The target is large ribosomal subunit protein eL30 from Nitrososphaerota.

Target sequence: MNIRKELEVISRTGKVTLGFRQSYLSLLNGKSKLVLLAKNCPSNIEKRIYMASKMVGVPIIKTELSSNEIGYILGKPFRVSTLTVLDPGSSNILEEVAPEVE

Starting nanobody, numbered sequentially rather than by an antibody scheme: QVQLVESGGGLVQAGGSLRLSCAASGSIGPGNRMGWYRQAPGKQRELVAAISTFGITDYADSVKGRFTISRDNAKNTVYLQMNSLKPGDTAVYYCNLVQYKDFKTYFYWGQGTQVTVSS

Backbone model:
């Protein structure tokens, strides 16, 4: 799974929420398709987003990317510890969590 | 490990109905999401419907109002009632389970069941 490449595509063609507050609200409003966590996401934030995601049934990827790397990939001047995907655009991010059936 | 057993696929005329079911067994845990994806020839797999153990549902726009997902938590079984079927619903339907463990999710897939809608 190449999360870095897929995030680059989403930044151009898709829709995401950035940061804990927006991601949490989008989960509760039923708009999120996927949660992504930075490898260095603070543990209190991670626990809260995990529980919300589990309650609404949204899958989670814990990435190998730091919050600095995610911010950079998305072209943002700030770190991103959590995000949700609302619209994958032209990316294969949703397929990367749902691998081909053999 | 988790095993998924699907049933209920088949051939049906347009406007007809089918009911899919999928039973999960193994180490599932108390919180999960079960649902159905479908894949038509030459197309990407797409979500059809999903339901969490808390009853929260998600439907593809193309099936809203026609398909209904439900589950029996005691049996870890999910059902998809498919009404007003159209030829465009023809696909292999895959049961899916998303397990939440250790701040991660794990995906399990059934082998798929063919649904064919004739005009």
């Amino acid at each position: 799974m190449n999360i870095r490449k897929e995030l680059e595509v989403i930044s151009r063609t898709g829709k995401v929420t950035l940061g804990f507050r927006q991601s949490y609200l989008s989960l509760l409003n039923g708009k999120s398709k996927l949660v992504l966590l930075a490898k260095n996401c603070p543990s209190n934030i991670e626990k809260r987003i995990y529980m919300a995601s589990k309650m609404v049934g949204v899958p989670i990827i814990k990435t190998e990317l730091s919050s600095n790397e995610i911010g950079y990939i998305l072209g943002k001047p700030f770190r991103v510890s959590t995000l949700t995907v609302l619209d994958p655009g032209s990316s294969n991010i949703l397929e990367e969590v749902a691998p081909e059936v053999e | 490990q988790v095993q998924l057993v699907e049933s209920g696929g088949g051939l049906v005329q347009a406007g007809g109905s089918l009911r899919l079911s999928c039973a999960a067994s193994g180490s599932i845990g108390p919180g999960n999401r079960m649902g159905w994806y479908r894949q038509a020839p030459g197309k990407q797999r797409e979500l059809v419907a999903a339901i969490s153990t808390f009853g929260i549902t998600d439907y593809a726009d193309s099936v809203k109002g026609r398909f209904t997902i439900s589950r029996d938590n005691a049996k870890n079984t999910v059902y998809l009632q498919m009404n007003s079927l159209k030829p465009g619903d023809t696909a292999v339907y895959y049961c899916n389970l998303v397990q939440y463990k250790d701040f991660k999710t794990y995906f399990y897939w059934g082998q798929g069941t063919q649904v064919t809608v004739s005009s």

All structures here, and all verdicts on whether a mutation strengthens, weakens or maintains binding, are computed rather than measured.

## Trial 1: Phe103 and Phe107

Valine in place of Phe103, with glutamate in place of Phe107, is predicted to impair binding severely. In the template, initially the starting nanobody, these CDR3 rings rest on separate target patches: Phe103 on Glu46, Lys47 and Tyr50, and Phe107 on Pro59 and Val97. The variant cannot be placed reliably, perhaps because valine covers less surface and glutamate brings charge to a nonpolar patch.

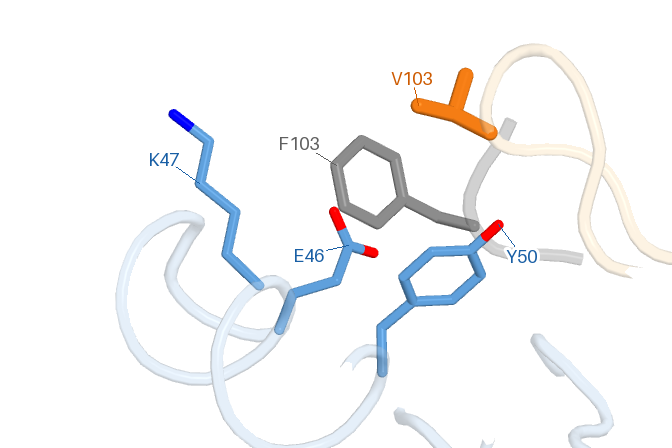
Valine in place of Phe103, overlaid on the template's pose near Glu46, Lys47 and Tyr50, with the old side chain gray, the new orange and target residues blue. Here and below, any dashes link polar atoms that lie close in one sampled model; the description keeps to bonds found in a majority of the models.

## Trial 2: Ser52 and Phe103

Phenylalanine in place of Ser52 and leucine in place of Phe103 are expected to hurt badly. Ser52, in CDR2, hydrogen-bonds to the backbone of the target's Met55, which a phenyl ring cannot do, while leucine removes the flat face at 103. No dependable binding mode emerges.

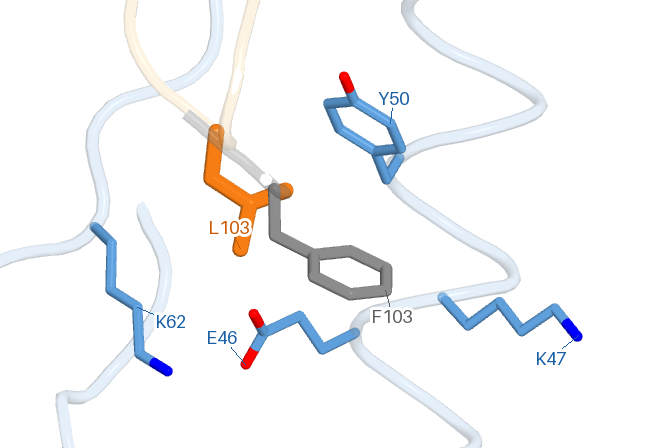
Leucine in place of Phe103, with the target's Glu46, Lys47, Tyr50 and Lys62.

## Trial 3: Phe54 and Thr105

With isoleucine in place of Phe54 and glycine in place of Thr105, predicted binding falls sharply. Phe54 lies against the target's Met55, and Thr105 contacts its Pro59 and hydrogen-bonds to its Ile60 backbone. Glycine removes that side chain and may loosen CDR3, though the new arrangement is too uncertain to tell.

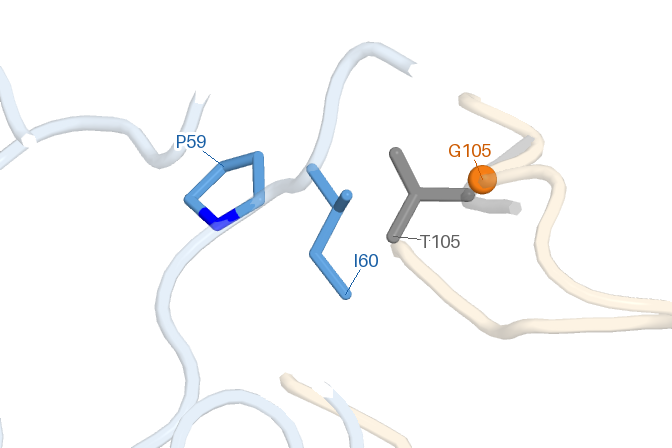
Glycine in place of Thr105, overlaid on the template's pose beside the target's Pro59 and Ile60.

## Trial 4: Ser52 and Asp102

Threonine in place of Ser52, plus asparagine in place of Asp102, is expected to hurt greatly. Threonine retains a hydroxyl that could reach the target's Met55 backbone, and Asp102 only grazes its Tyr50. The old contacts do not explain why such mild mutations leave no credible complex.

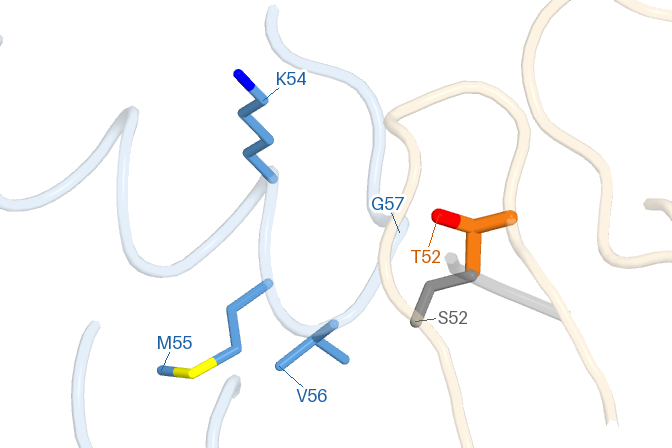
Threonine in place of Ser52, with the target's Lys54, Met55, Val56 and Gly57.

## Trial 5: Asp58, Asp102 and Phe107

Leucine in place of Asp58, glutamate in place of Asp102 and leucine in place of Phe107 are predicted to impair binding heavily. Leu58 gives up a salt bridge to the target's Lys33, Glu102 stays marginal, and Leu107 leaves the target's Pro59 and Val97 for Pro99. The nanobody's Tyr100 also loses touch with the target's Ile60. New contacts from the nanobody's Ile56, Val98 and Tyr108 apparently fail to compensate.

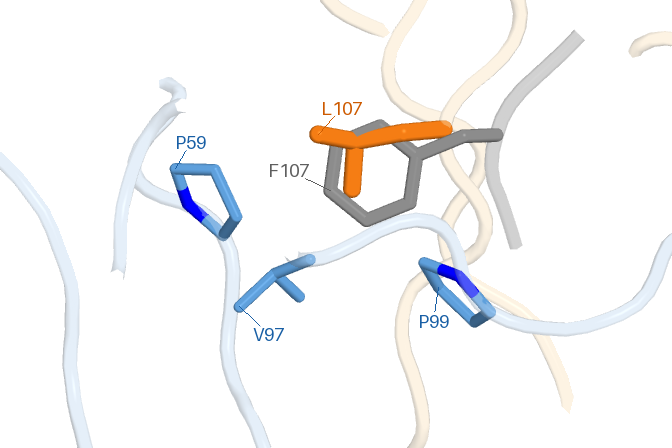
Leucine in place of Phe107, with the target's Pro59, Val97 and Pro99.

## Trial 6: Gly31 and Phe107

Phenylalanine in place of Gly31, alongside tyrosine in place of Phe107, is expected to hurt considerably. Gly31, in CDR1, just brushes the target's Lys54. A ring there might crowd the loop, or the added hydroxyl at 107 might suit the target's nonpolar Pro59 and Val97 poorly. The model settles on no trustworthy placement.

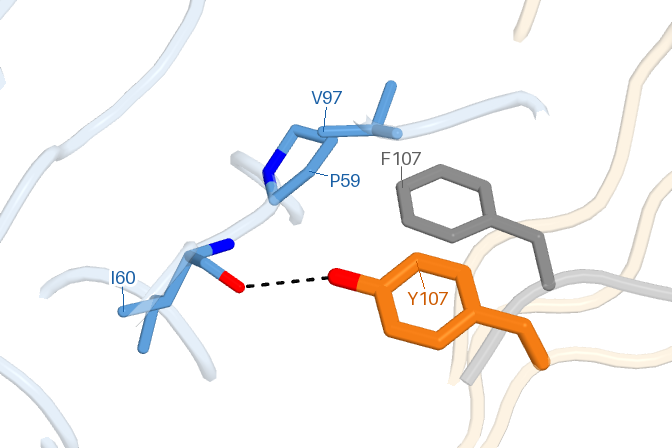
Tyrosine in place of Phe107, with the target's Pro59, Ile60 and Val97.

## Trial 7: Ser52 and Phe54

A large loss of binding is predicted for phenylalanine in place of Ser52 with lysine in place of Phe54. Both original residues engage the target's Met55, through a hydrogen bond and nonpolar contact respectively. The replacements seem ill suited to those roles, and the docking becomes unreliable.

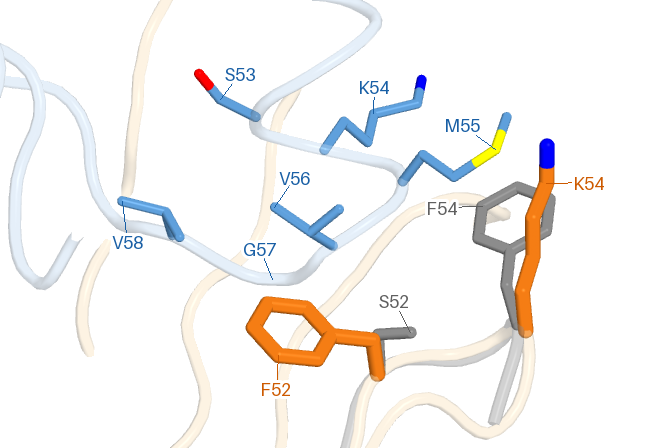
Phenylalanine in place of Ser52 and lysine in place of Phe54, overlaid on the template's pose along target residues Ser53 to Val58.

## Trial 8: Ser52, Tyr100 and Asp102

Methionine in place of Ser52, leucine in place of Tyr100 and glutamine in place of Asp102 are expected to hurt severely. Tyr100 spans the target's Tyr50, Ser53, Lys54, Gly57, Val58 and Ile60, hydrogen-bonding to the Ser53 and Val58 backbones. Leucine lacks both its reach and its hydroxyl, one possible reason no convincing complex forms.

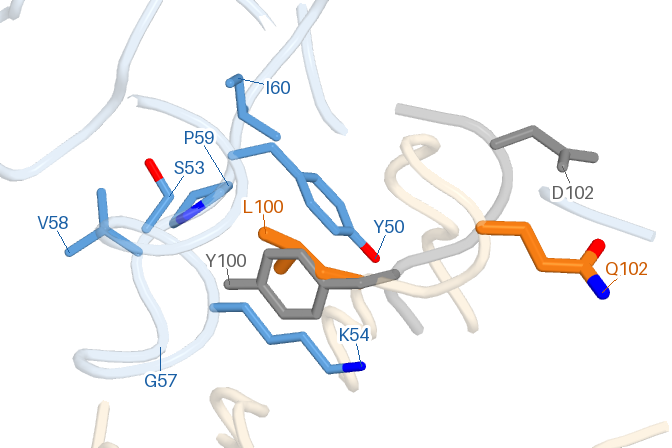
Leucine in place of Tyr100 and glutamine in place of Asp102, with target residues including Tyr50, Ser53, Val58 and Ile60.

## Trial 9: Ser52 and Thr105

Arginine in place of Ser52 and lysine in place of Thr105 are predicted to impair binding drastically. Small hydroxyl groups that bond to the target's backbone at Met55 and Ile60 give way to long, charged chains. These may not fit so close in, and the variant's position is unresolved.

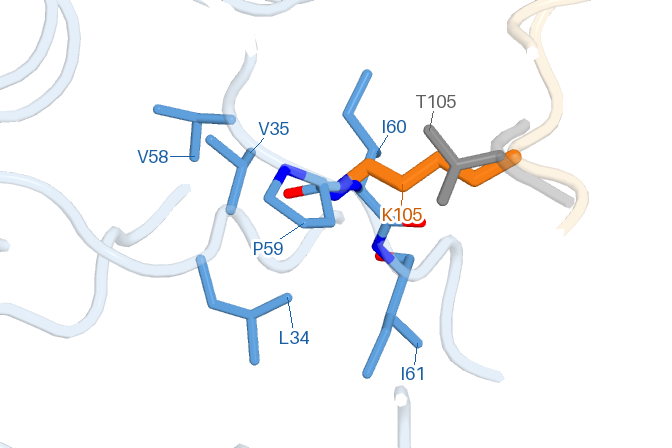
Lysine in place of Thr105, overlaid on the template's pose near the target's Val58, Pro59, Ile60 and Ile61.

## Trial 10: Phe54, Tyr100 and Asp102

Combining leucine in place of Phe54, arginine in place of Tyr100 and phenylalanine in place of Asp102 is expected to hurt badly. The rings against the target's Met55 and its Tyr50 to Ile60 surface disappear together, and arginine may be repelled by the target's Lys54. No reliable structure shows whether Phe102 offers anything in return.

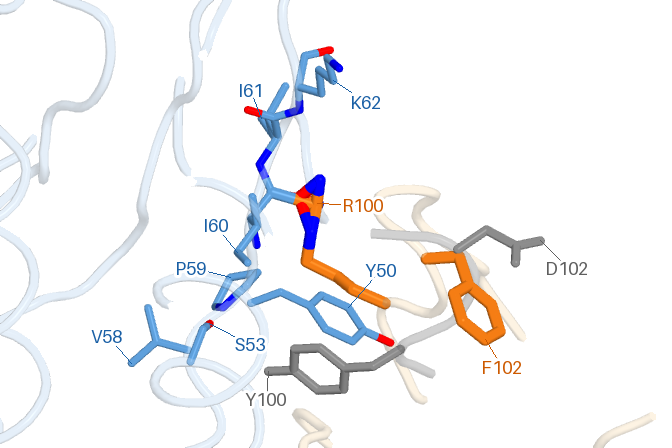
Arginine in place of Tyr100 and phenylalanine in place of Asp102, with target residues including Tyr50, Ser53, Val58 and Ile60.

## Trial 11: Ser52, Phe54 and Tyr100

Leucine in place of Ser52, tryptophan in place of Phe54 and phenylalanine in place of Tyr100 are predicted to impair binding greatly. The hydroxyls facing the target's backbone at Met55, Ser53 and Val58 are gone, and CDR2 grows bulkier. Either could explain why the binding mode is left in doubt.

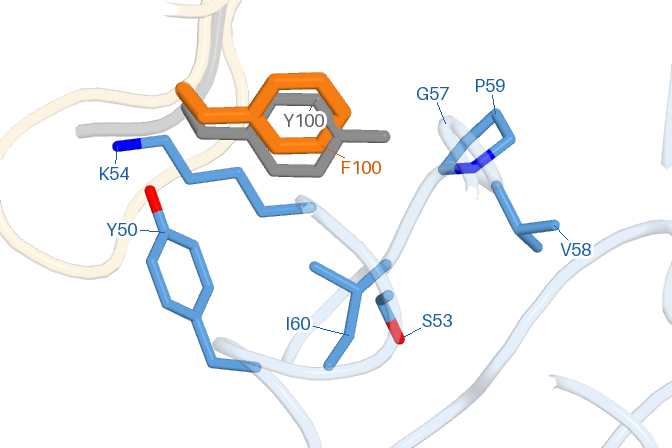
Phenylalanine in place of Tyr100, with target residues including Tyr50, Ser53, Lys54 and Val58.

## Trial 12: Arg33, Phe103 and Phe107

Serine in place of Arg33, leucine in place of Phe103 and valine in place of Phe107 are expected to hurt substantially. Arg33, in CDR1, lies against the target's Gly57 and hydrogen-bonds to its backbone. With shorter or slimmer side chains at all these sites, too little contact may remain, and no firm placement is found.

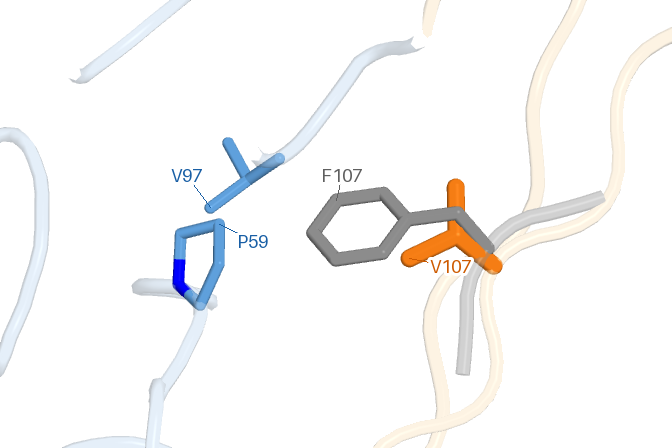
Valine in place of Phe107, overlaid on the template's pose beside the target's Pro59 and Val97.

## Trial 13: Tyr100 and Phe107

Phenylalanine in place of Tyr100, with leucine in place of Phe107, is predicted to impair binding. Phe100 covers much the same surface but loses the hydrogen bonds to the target's Tyr50, Ser53 and Val58, while Leu107 still meets its Pro59 and Val97. The nanobody shifts, and its Phe103 leaves the target's Glu46 but gains a backbone hydrogen bond to Tyr50. The missing hydroxyl is a plausible, though not isolated, cause of the decline.

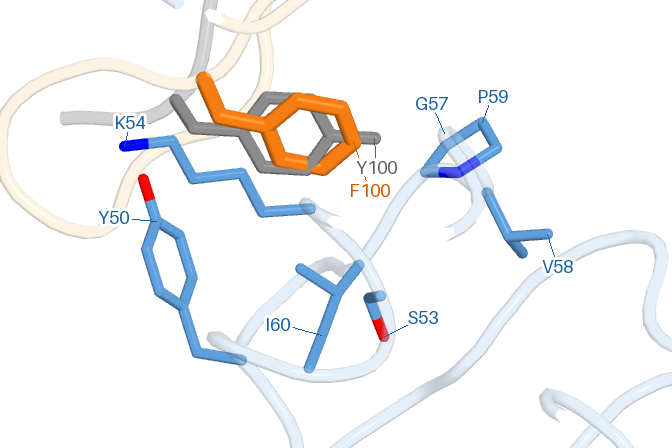
Phenylalanine in place of Tyr100, with target residues including Tyr50, Ser53, Val58 and Pro59.

## Trial 14: Phe103 and Lys104

Tyrosine in place of Phe103 and glutamine in place of Lys104 are predicted to improve binding, and both enter the template. Tyr103 keeps the ring against the target's Glu46, Lys47 and Tyr50, where a hydroxyl may suit the charged surroundings. Lys104 only skimmed the target's Tyr50, whereas Gln104 also brushes Ile60, Ile61 and Lys62, perhaps easing repulsion from that lysine. The nanobody's Thr105 gains a main-chain hydrogen bond with the backbone of the target's Ile60.

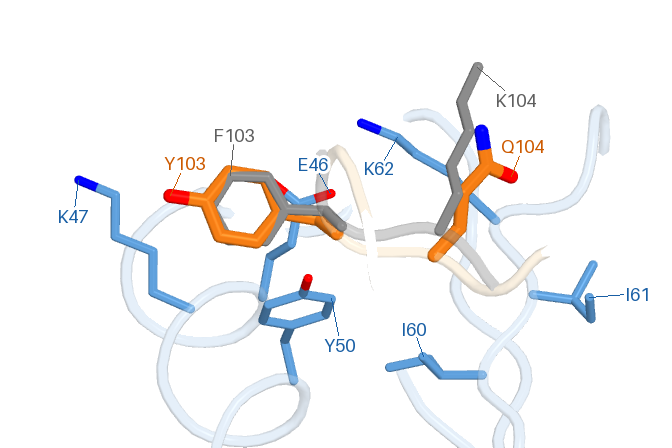
Tyrosine in place of Phe103 and glutamine in place of Lys104, with the target's Glu46, Lys47, Tyr50, Ile60, Ile61 and Lys62.

## Trial 15: Ser52, Gln99 and Thr105

Asparagine in place of Ser52, asparagine in place of Gln99 and serine in place of Thr105 are expected to help, and all are carried forward. Asn52 hydrogen-bonds to the target's backbone at Lys54 as well as Met55 and contacts Gly57, its amide apparently suiting this helix end. Ser105 keeps the hydrogen bonds to the target's Ile60 while shedding nonpolar contact with it, and position 99 has no lasting target contact before or after. The predicted gain comes despite the nanobody's Arg33 losing its hydrogen bond to Gly57 and its Tyr100 parting from Ser53.

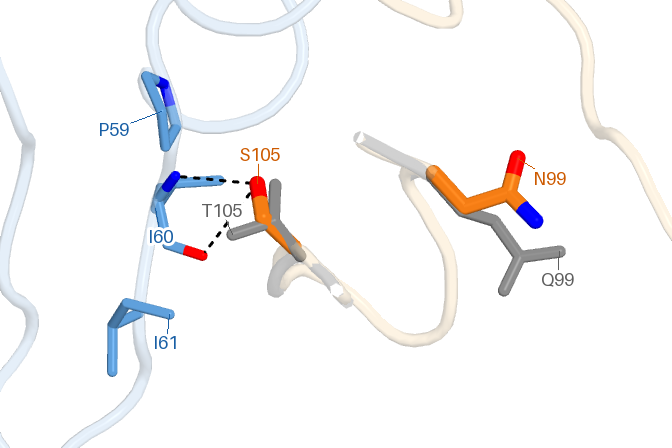
Serine in place of Thr105 and asparagine in place of Gln99, with the target's Pro59, Ile60 and Ile61.

## Trial 16: Lys101 and Ser105

Phenylalanine in place of Lys101, with tyrosine in place of Ser105, is predicted to impair binding severely, so the template stands. Lys101 bonds to the target's Tyr50 through its backbone, which phenylalanine could in principle preserve. A ring at 105 may push CDR3 off the target's Ile60 strand, but the complex is too uncertain to confirm this.

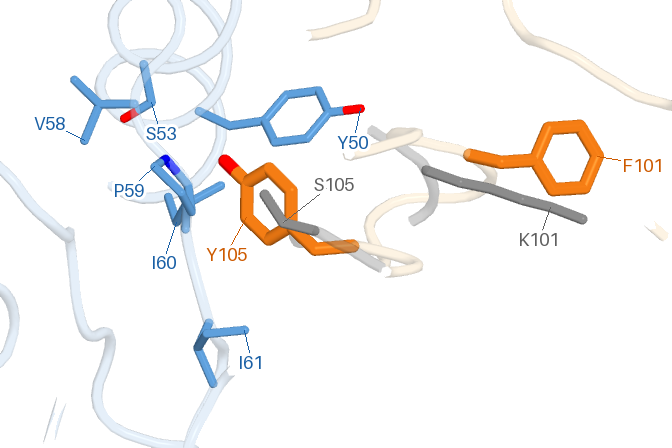
Tyrosine in place of Ser105 and phenylalanine in place of Lys101, overlaid on the template's pose near the target's Tyr50, Pro59 and Ile60.

## What the target wants

The best design comes from trial 15 and carries Asn52, Asn99, Tyr103, Gln104 and Ser105. Its interface is modelled with confidence, and it is predicted to bind far better than the starting nanobody.

Final sequence: QVQLVESGGGLVQAGGSLRLSCAASGSIGPGNRMGWYRQAPGKQRELVAAINTFGITDYADSVKGRFTISRDNAKNTVYLQMNSLKPGDTAVYYCNLVNYKDYQSYFYWGQGTQVTVSS

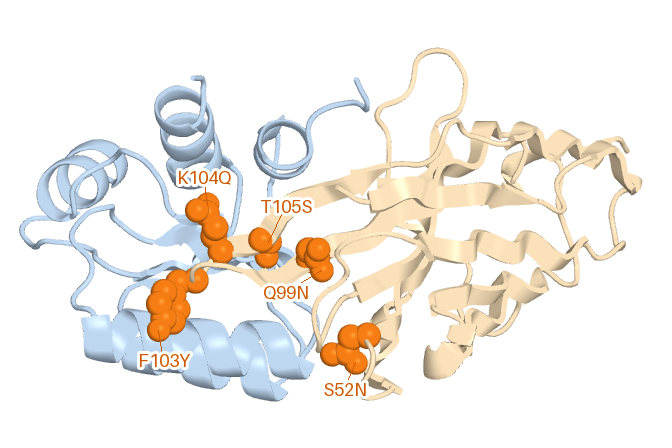
The final complex, with the target pale blue, the nanobody pale orange and side chains that differ from the start as orange spheres.

The predictions favor aromatic rings on the target's exposed side chains and compact polar groups against its backbone. In CDR3, that means Tyr100 spanning the target's Tyr50 to Ile60 and bonding to Val58, Tyr103 on the helix at Glu46, Lys47 and Tyr50, and Phe107 on Pro59, Val97 and Ala98. They also favor neutral Gln104 beside the target's Lys62 and a small hydroxyl at 105 against its Ile60 backbone.

In CDR2, the preferred combination is Asn52 bonding to the target's Lys54 and Met55 backbones, with Phe54 and Ile56 covering its Met55 and Val56. Framework Trp109 rests on the target's C-terminal tail, while the starting salt bridge from the nanobody's Asp58 is absent from the final model.

The predictions disfavor bulky residues at 52 or 105, glycine at 105, replacing Phe54, Tyr100 or Phe107, and giving up the ring at 103. Every trial combines mutations, so these preferences are inferences from combinations rather than verdicts on single residues.